# Side-chain substitutions in an antibody Fv modelled against a putative quinol monooxygenase

The binder, an antibody Fv, covers a largely helical surface and an adjoining loop and strand on a putative quinol monooxygenase from Enterococcus viikkiensis. All structures and changes in binding described here come from computation, not experiment.

Target sequence: MIIVNAKFQVKPEKRDEFLSDIKKLITYTKAELGNLTYDLYQETEDENSFMMVENWEDESSAQAHSQSLPFLEFSEKVASYSARKPELKVARMN

Starting Fv: VH: QVQLQQSGPGLVKPSQTLSLTCAISGDTKSYKEFFWNWIRQSPSRGLEWLGRIHFLYPGLNDYALSVKSRITINPDTSKNQFSLQLNSVTPEDTAVYYCAREVPYIFKYFDIWGQGTLVTVSS VL: DIQMTQSPSSLSASVGDRVTITCRASQTVDYLLAWYQQKPGKAPKLLIYAADNLESGVPSRFSGSGSGTDFTLTISSLQPEDFATYYCQQSSSGLTFGQGTKVEIK

A model of the two together, with the target as the first chain:
Amino acid sequence: MIIVNAKFQVKPEKRDEFLSDIKKLITYTKAELGNLTYDLYQETEDENSFMMVENWEDESSAQAHSQSLPFLEFSEKVASYSARKPELKVARMN
Amino acid sequence: QVQLQQSGPGLVKPSQTLSLTCAISGDTKSYKEFFWNWIRQSPSRGLEWLGRIHFLYPGLNDYALSVKSRITINPDTSKNQFSLQLNSVTPEDTAVYYCAREVPYIFKYFDIWGQGTLVTVSS
Amino acid sequence: DIQMTQSPSSLSASVGDRVTITCRASQTVDYLLAWYQQKPGKAPKLLIYAADNLESGVPSRFSGSGSGTDFTLTISSLQPEDFATYYCQQSSSGLTFGQGTKVEIK
């Protein structure tokens, strides 16, 4: 199992656009083969701070997601939302 | 260990078409999932991005405004290659031409480059 | 087009010196900035991506910093093999390179 945590700090004026766009990605991703979890969480004390929590059956499933058209389209816009560079952490669970 | 090998003529006459090919080796399955770029370098203009393609999603293709009317970049999946055609060249198109792989994730950069091809435009 | 301006255009330094090269964008590029090293007759080689991420296999004496419009490449202790030209590149809107900074070893 592959665990991915992706932390986003968004610009306040871009938050609604970020949420609209990432909702489309979430919908697509939950239907992908090998996706176990794909949920966005908002920080209680900062309405512009978010964590995507992802669980994938294997590395192949996670890789296919990162190369999908919906992910590529979202990725083209990520810097425009970002107040800070996104942080990605990946762990492998046996 | 992806490698890029460039080929094509090093001399082109003014008003003709510059044609180069970039062959992708070392990964026959995943290369279609990257952006593939052409960049050129000259003493007068430095490094200049020309354009990029995606083998699977041509709607994501993009070209530099300075060459958009003259440039074509074509994929060739049967040969694991992509090409550059630049029409109506002038001596100002003389440069070293590079192909390059762009990583498509949230951090856009060129991680793998071809060896470079000097193309001289002169009569 | 976003214009990228590097400073200085060239410099000379001794082995062991700390070298700092700057890159300024004409408008914000957020964190979408990469640094490349180019030696004569060779293709550029990636050093830093996303402003401050060191590429695998690049020596730790190289570091990047900055965001928005102002960026810095630092070589903490210059080595003889660091003689090269260094380029910044933005990918926020189109793709543009700085004019380069030539580093010469005394």

Residues are numbered sequentially along each chain, not by an antibody convention. Initially, the heavy chain lies along the target from Ser66 to Val78, while the light chain gathers around target Ala79, Lys85 and Pro86. Each design is built on and compared with the current lead, at first the starting Fv.

Design 1. Heavy-chain Lys32Gly removes a CDR-H1 side chain that has no steady contact with the target. The substitution yields a tighter predicted binder and is carried forward. Gly32 only grazes target Ser66, Gln67 and Leu72, but contacts shift elsewhere: heavy-chain Ile106 reaches target Leu88 and light-chain Tyr31 reaches target Arg84, while a few others lapse, including the hydrogen bond from heavy-chain Glu33 to target Gln67. A small, flexible residue may let the loop settle more comfortably against the helix.

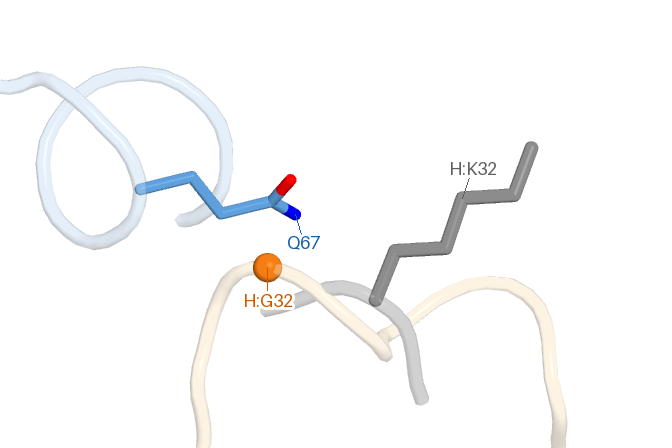
Heavy-chain Lys32Gly near target Gln67, with the earlier binder laid onto the new pose, the old side chain gray, the new residue orange and the target blue. Only one of the repeated predictions is pictured each time, with dashes for its possible hydrogen bonds; the text goes by what most predictions agree on, which may be fewer bonds.

Design 2. Heavy-chain Gly32Tyr + Tyr57Asn + Tyr105Met is combined with light-chain Ala50Gly. In the lead, Gly32 skims the helix, Tyr57 (CDR-H2) rests on target Ser68, Leu69 and Leu72, and Tyr105 (CDR-H3) touches target Phe71 and hydrogen-bonds to Ser66. The backbone of Ala50 (CDR-L2) bonds to target Lys85. The predicted advantage goes to the current lead by a wide margin. No reliable pose emerges, so contacts cannot explain the loss or assign it to one substitution.

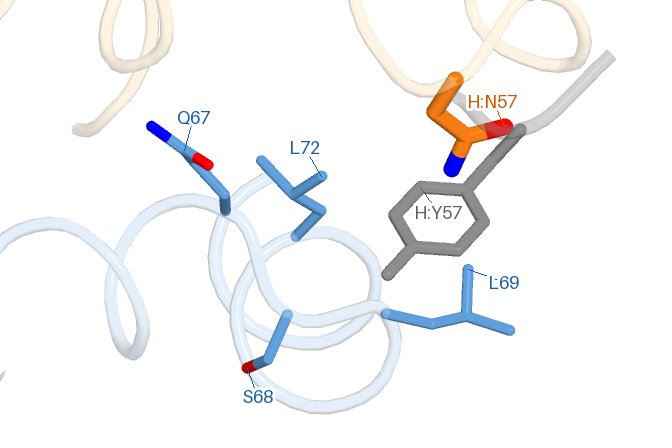
Heavy-chain Tyr57Asn with target Gln67, Ser68, Leu69 and Leu72.

Design 3. Heavy-chain Tyr57Ala + Leu60Ile accompanies light-chain Tyr31Trp. Both CDR-H2 residues cover target Leu69 and Leu72, and Tyr31 (CDR-L1) lies against target Ala79, Arg84, Lys85 and Pro86. The modelled interaction loses much of its strength against the current lead. Again the Fv cannot be placed with confidence. Removing a ring and reshaping its neighbor could leave the target's leucines poorly covered.

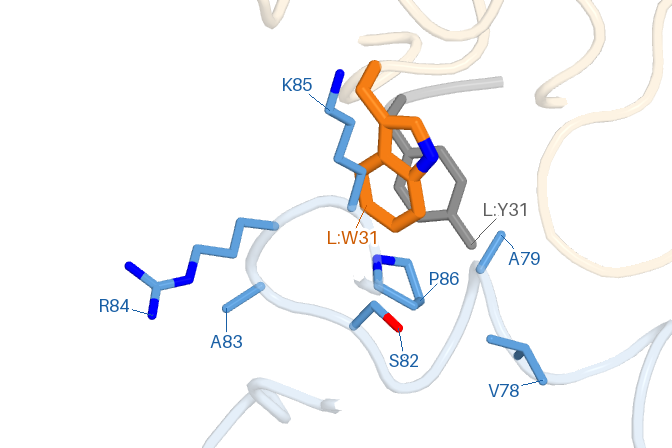
Light-chain Tyr31Trp with the target segment from Val78 to Pro86.

Design 4. Light-chain Tyr31Trp is made alone, enlarging the ring that meets target Ala79 and Arg84 to Pro86. The predicted binding call is essentially no change, and the lead stays. Tryptophan keeps these partners and adds target Ser82, but heavy-chain Ile106 leaves target Leu88 and light-chain Asp30 loses its salt bridge to target Lys11. The site appears to accept either ring, which points to the heavy-chain substitutions as the likelier trouble in design 3.

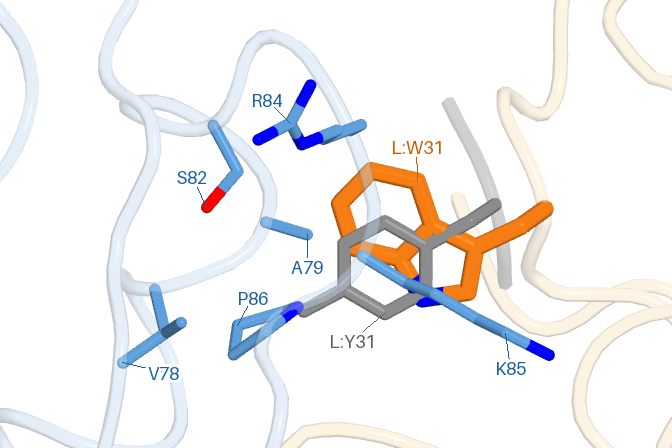
Light-chain Tyr31Trp with target Ala79, Ser82, Arg84, Lys85 and Pro86.

Design 5. Heavy-chain Tyr57His changes the ring lying on target Ser68, Leu69 and Leu72. The model expects improved binding, and this design becomes the current lead. His57 gives up Leu72, retains the other contacts and hydrogen-bonds to the target backbone at Gln67 and Leu69. Heavy-chain Leu56 also settles against target Gln67. The compact imidazole probably suits this short loop between helices because it can both pack and pair with exposed backbone groups.

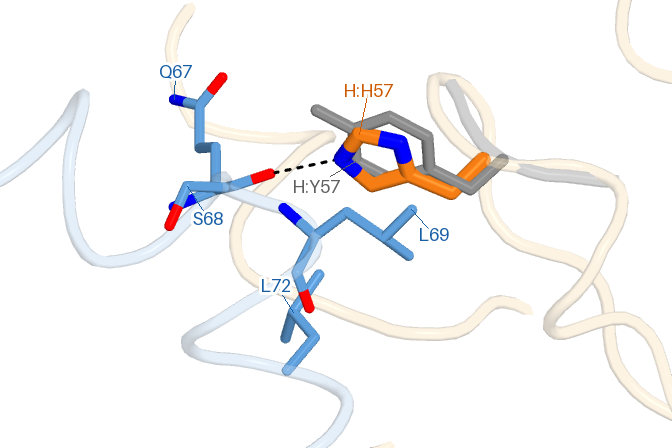
Heavy-chain Tyr57His with target Gln67, Ser68, Leu69 and Leu72.

Design 6. Heavy-chain His54Tyr + His57Tyr is paired with light-chain Asp30Glu. His54 (CDR-H2) touches target Leu72, His57 makes the backbone bonds just described, and Asp30 (CDR-L1) pairs with target Lys11. The computed outcome is negative for binding relative to the current lead. Tyr54 and Glu30 keep their predecessors' partners, but Tyr57 lacks the backbone bonds, and new hydrogen bonds to target Gln63 and Ser66 evidently do not compensate. Given design 5, the reversion at position 57 is a likely contributor.

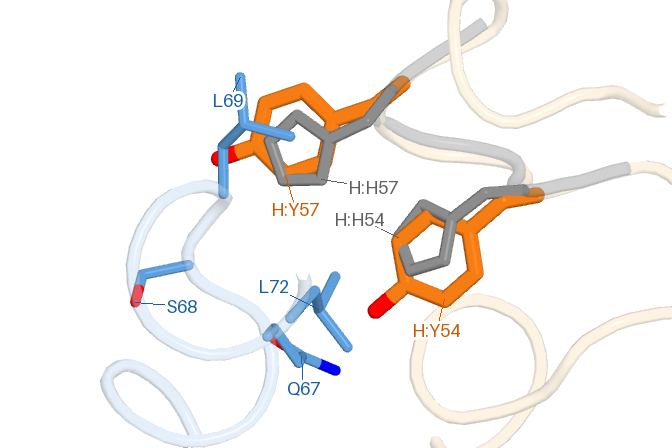
Heavy-chain His54Tyr + His57Tyr with target Gln67, Ser68, Leu69 and Leu72.

Design 7. Heavy-chain Gly32Arg + Tyr105Phe + Ile106Leu comes with light-chain Asp30Lys. Gly32 sits beside target Gln67, Tyr105 now meets target Phe71, Ser75 and Leu88, Ile106 (CDR-H3) covers target Val78 and Pro86, and Asp30 pairs with target Lys11. The set yields a far looser predicted binder. Phe105 and Leu106 preserve most of the packing, Arg32 presses on Gln67, and Lys30 touches target Ala79 without the salt bridge. Renewed bulk at position 32 and a positive charge near Lys11 are both plausible costs.

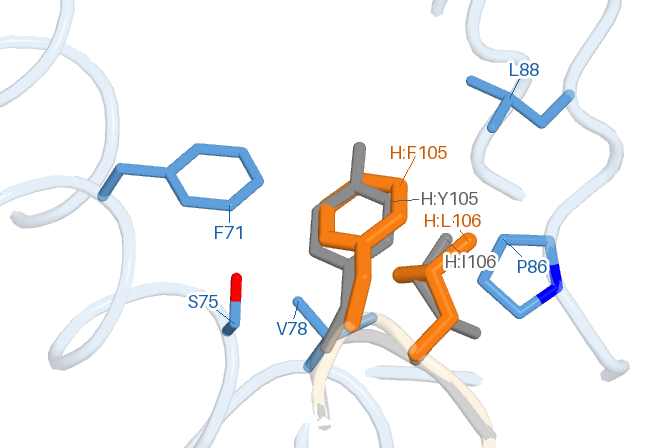
Heavy-chain Tyr105Phe + Ile106Leu with target Phe71, Ser75, Val78, Pro86 and Leu88.

Design 8. Heavy-chain Lys29Ile + Tyr105Phe joins light-chain Tyr31Trp. Lys29 (CDR-H1) brushes target Gln63 and Gln67, Tyr105 lies on target Phe71, Ser75 and Leu88, and Tyr31 spans target Ala79 and Arg84 to Pro86. Against the current lead, the prediction is roughly a tie, and nothing is retained. Ile29 finds no steady partner, Phe105 keeps the tyrosine's contacts, and Trp31 again adds target Ser82 while the bridge to target Lys11 disappears. Neither that bridge nor the hydroxyl at position 105 appears essential.

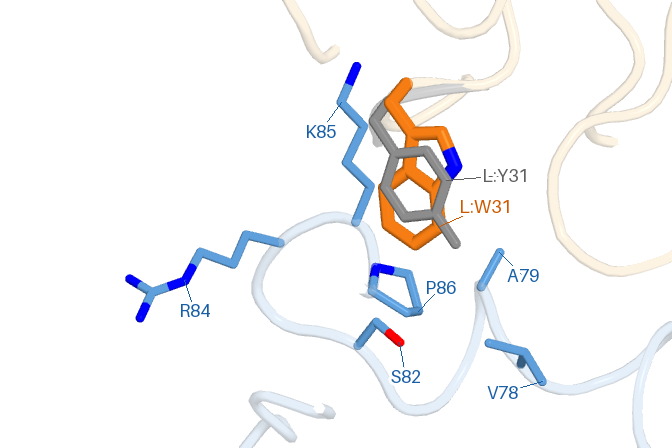
Light-chain Tyr31Trp with target Val78, Ala79, Ser82 and Arg84 to Pro86.

Design 9. Heavy-chain Lys108Thr replaces a CDR-H3 residue that lies against target Glu76 and forms a salt bridge with it. The predicted interaction loses strength against the current lead. Thr108 makes no steady contact, and the Fv adopts a different pose. Short and uncharged, threonine cannot pair with the glutamate in the same way, suggesting that this bridge helps orient the binder.

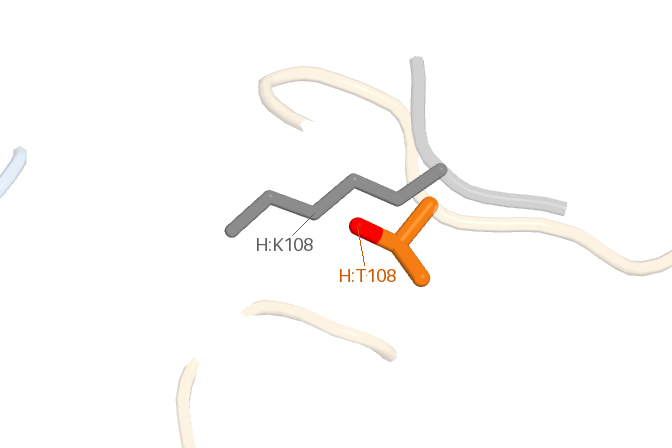
Heavy-chain Lys108Thr, with the earlier binder laid onto the new pose and no target residue near enough to draw.

Design 10. Heavy-chain Arg52Tyr alters the CDR-H2 residue that also forms a salt bridge with target Glu76. The computed binding call is a large loss. Tyr52 has no lasting contact with the target, and heavy-chain Glu33 slips off target Gln63. With designs 9 and 10 each changing a single residue, the inference is that Glu76 needs both positive partners.

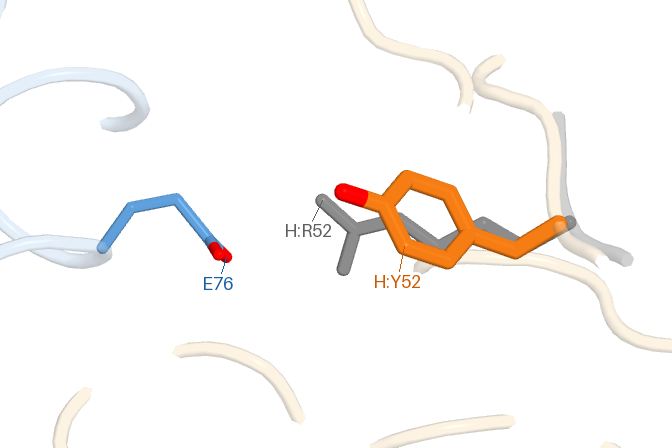
Heavy-chain Arg52Tyr with target Glu76.

Design 11. Heavy-chain Phe35Leu + Leu56Gly + Tyr105Trp is combined with light-chain Asn53Leu. Phe35 (CDR-H1) grazes target Leu72 and Glu76, Leu56 (CDR-H2) rests on target Gln67, Tyr105 meets target Phe71, Ser75 and Leu88, and Asn53 (CDR-L2) hydrogen-bonds to target Lys85. The model expects greatly diminished binding. Leu35 only skims Glu76, Gly56 loses contact, and Trp105 retains just Phe71. Leu53 touches Lys85 but cannot hydrogen-bond through its side chain, and the backbone bond from light-chain Ala50 also goes. Stripping polar partners from the lysine may be costly, although no cause is isolated.

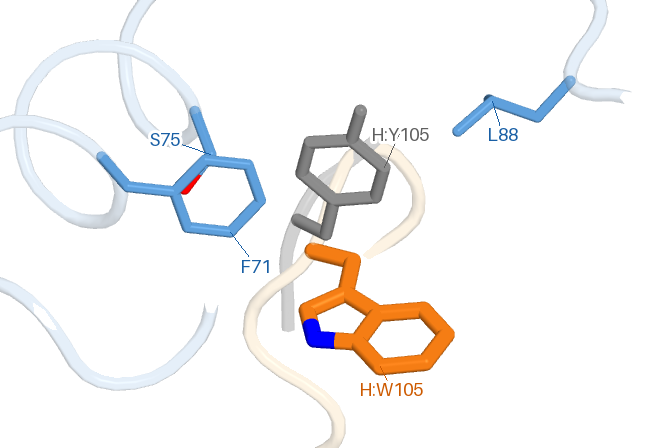
Heavy-chain Tyr105Trp with target Phe71, Ser75 and Leu88.

Design 12. Heavy-chain Glu33Arg + Tyr105Gly accompanies light-chain Tyr31Trp. Glu33 (CDR-H1) touches target Gln63 and Gln67, Tyr105 covers target Phe71, Ser75 and Leu88, and Tyr31 meets target Ala79 and Arg84 to Pro86. The computed outcome is positive for binding, and all three substitutions enter the lead. Arg33 keeps both glutamines, Gly105 merely brushes Ser75, and Trp31 adds target Val78 and Ser82. Heavy-chain Pro104 regains target Leu72, while light-chain Asp30 trades target Lys11 for Ala79. Glycine may let CDR-H3 seat differently, and arginine may suit an acidic target. Trp31 was neutral alone, so the gain probably involves the heavy chain.

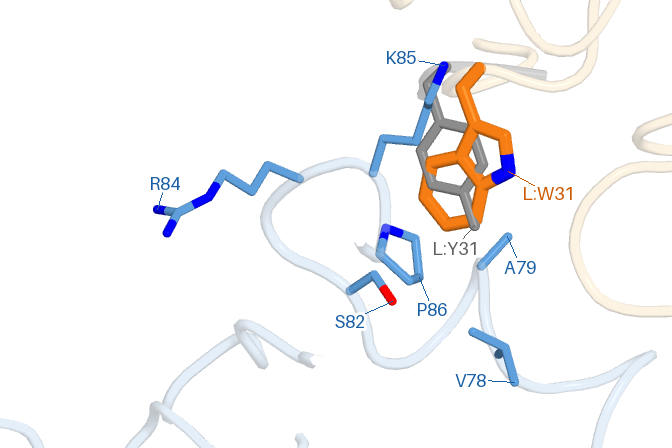
Light-chain Tyr31Trp with target Val78, Ala79, Ser82, Arg84, Lys85 and Pro86.

Design 13. Heavy-chain Tyr31Ser + Gly59Glu + Lys108Arg is paired with light-chain Leu95Arg. Lys108 bridges to target Glu76, whereas Tyr31 (CDR-H1), Gly59 (CDR-H2) and Leu95 (CDR-L3) have no steady target contact. The combination yields a tighter predicted binder and becomes the current lead. Arg108 keeps the salt bridge, lies against Glu76 and hydrogen-bonds to its backbone. Glu59 reaches target Leu69, while Ser31 and Arg95 make no steady contact. Arginine's broad guanidinium group offers a plausible explanation, though its share of the gain is not established.

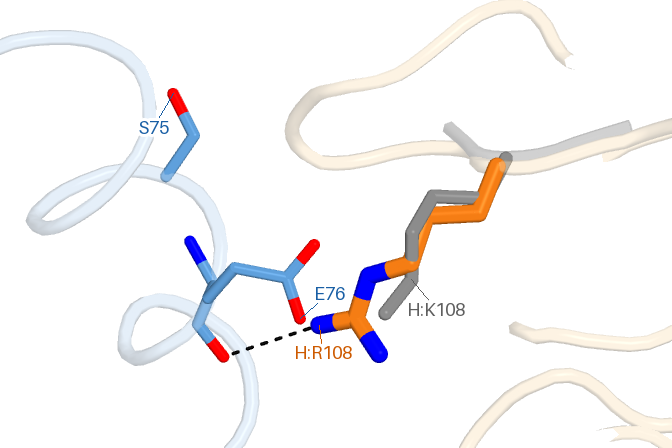
Heavy-chain Lys108Arg with target Ser75 and Glu76.

Design 14. Light-chain Ser92Tyr puts a ring at a CDR-L3 position with no steady target contact. The predicted advantage goes to the current lead. Tyr92 only just reaches target Ala79, while light-chain Asp30 loses that residue and light-chain Trp31 loses target Val78. The added bulk seems to disturb CDR-L1 packing and supply little in return.

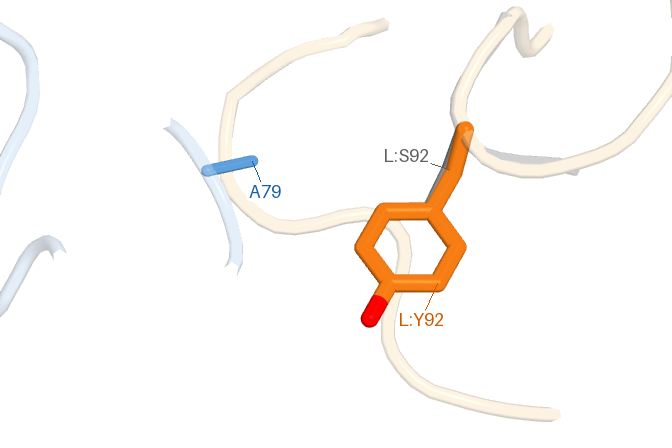
Light-chain Ser92Tyr with target Ala79.

Design 15. Heavy-chain Gly32Leu + Arg52Gly + Arg108Ser comes with light-chain Ala50Leu. Gly32 grazes target Gln67, both arginines pair with target Glu76, and Ala50 touches target Lys85 and bonds to it through the backbone. The modelled interaction is far weaker than that of the current lead. No dependable pose is found. Losing both partners of Glu76 is a likely cause given designs 9 and 10, though either leucine could contribute.

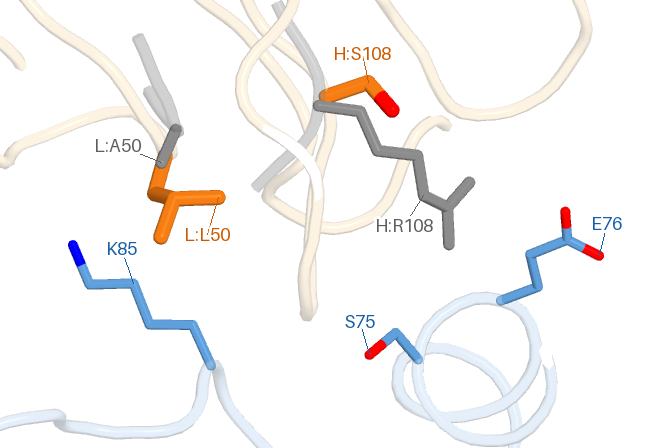
Light-chain Ala50Leu and heavy-chain Arg108Ser with target Ser75, Glu76 and Lys85.

Design 16. Light-chain Glu55Gln removes a charge from a CDR-L2 residue with no steady target contact. The predicted binding call is no appreciable change, and the lead stands. Gln55 likewise finds no partner, although heavy-chain Arg33 regains a contact with target Gln67 that lapsed in design 13. The charge at this position appears to matter little.

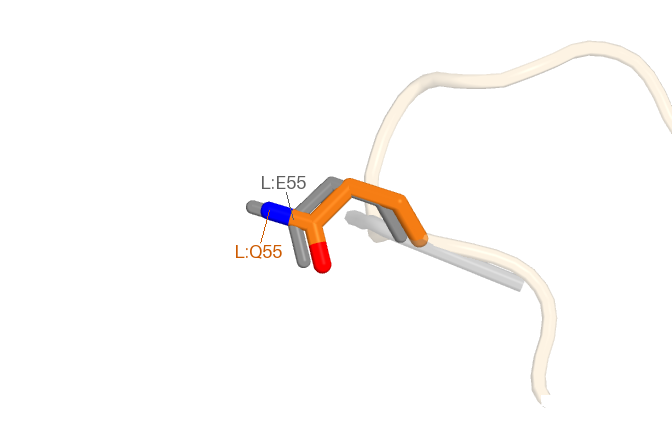
Light-chain Glu55Gln, with no target residue close enough to draw.

Design 13 is the best overall, with a confidently modelled interface and far stronger predicted binding than the starting Fv. It carries heavy-chain Tyr31Ser + Lys32Gly + Glu33Arg + Tyr57His + Gly59Glu + Tyr105Gly + Lys108Arg and light-chain Tyr31Trp + Leu95Arg.

Final Fv: VH: QVQLQQSGPGLVKPSQTLSLTCAISGDTKSSGRFFWNWIRQSPSRGLEWLGRIHFLHPELNDYALSVKSRITINPDTSKNQFSLQLNSVTPEDTAVYYCAREVPGIFRYFDIWGQGTLVTVSS VL: DIQMTQSPSSLSASVGDRVTITCRASQTVDWLLAWYQQKPGKAPKLLIYAADNLESGVPSRFSGSGSGTDFTLTISSLQPEDFATYYCQQSSSGRTFGQGTKVEIK

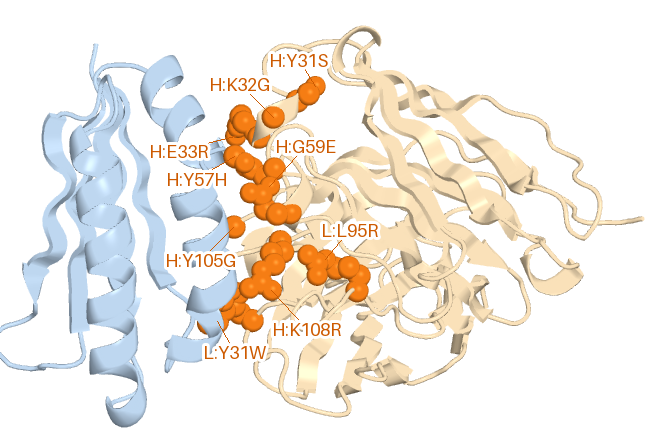
The whole final complex, with the target pale blue, the binder pale orange and the side chains that differ from the start shown as orange spheres.

The predictions favor a binder that meets target Glu76 with long, positive side chains at heavy-chain positions 52 and 108, both arginine in the best design. They favor histidine at heavy-chain 57, which bonds to the target backbone at Gln67 and Leu69, and glycine at heavy-chain 32. Heavy-chain 105 can do without a ring.

The favored models also cover target Leu72 with heavy-chain His54, Leu60 and Pro104, and target Val78, Pro86 and Leu88 with heavy-chain Ile106. Target Lys85 keeps polar partners in light-chain Asp52, Asn53 and the Ala50 backbone. These positions are not varied singly, so the evidence for them is weaker. Light-chain 31 accepts tyrosine or tryptophan against target Ala79 and Pro86.

The predictions disfavor removing either positive partner of target Glu76, adding bulk at heavy-chain 32 or light-chain 92 and, less certainly, replacing the polar contacts to target Lys85 with nonpolar ones.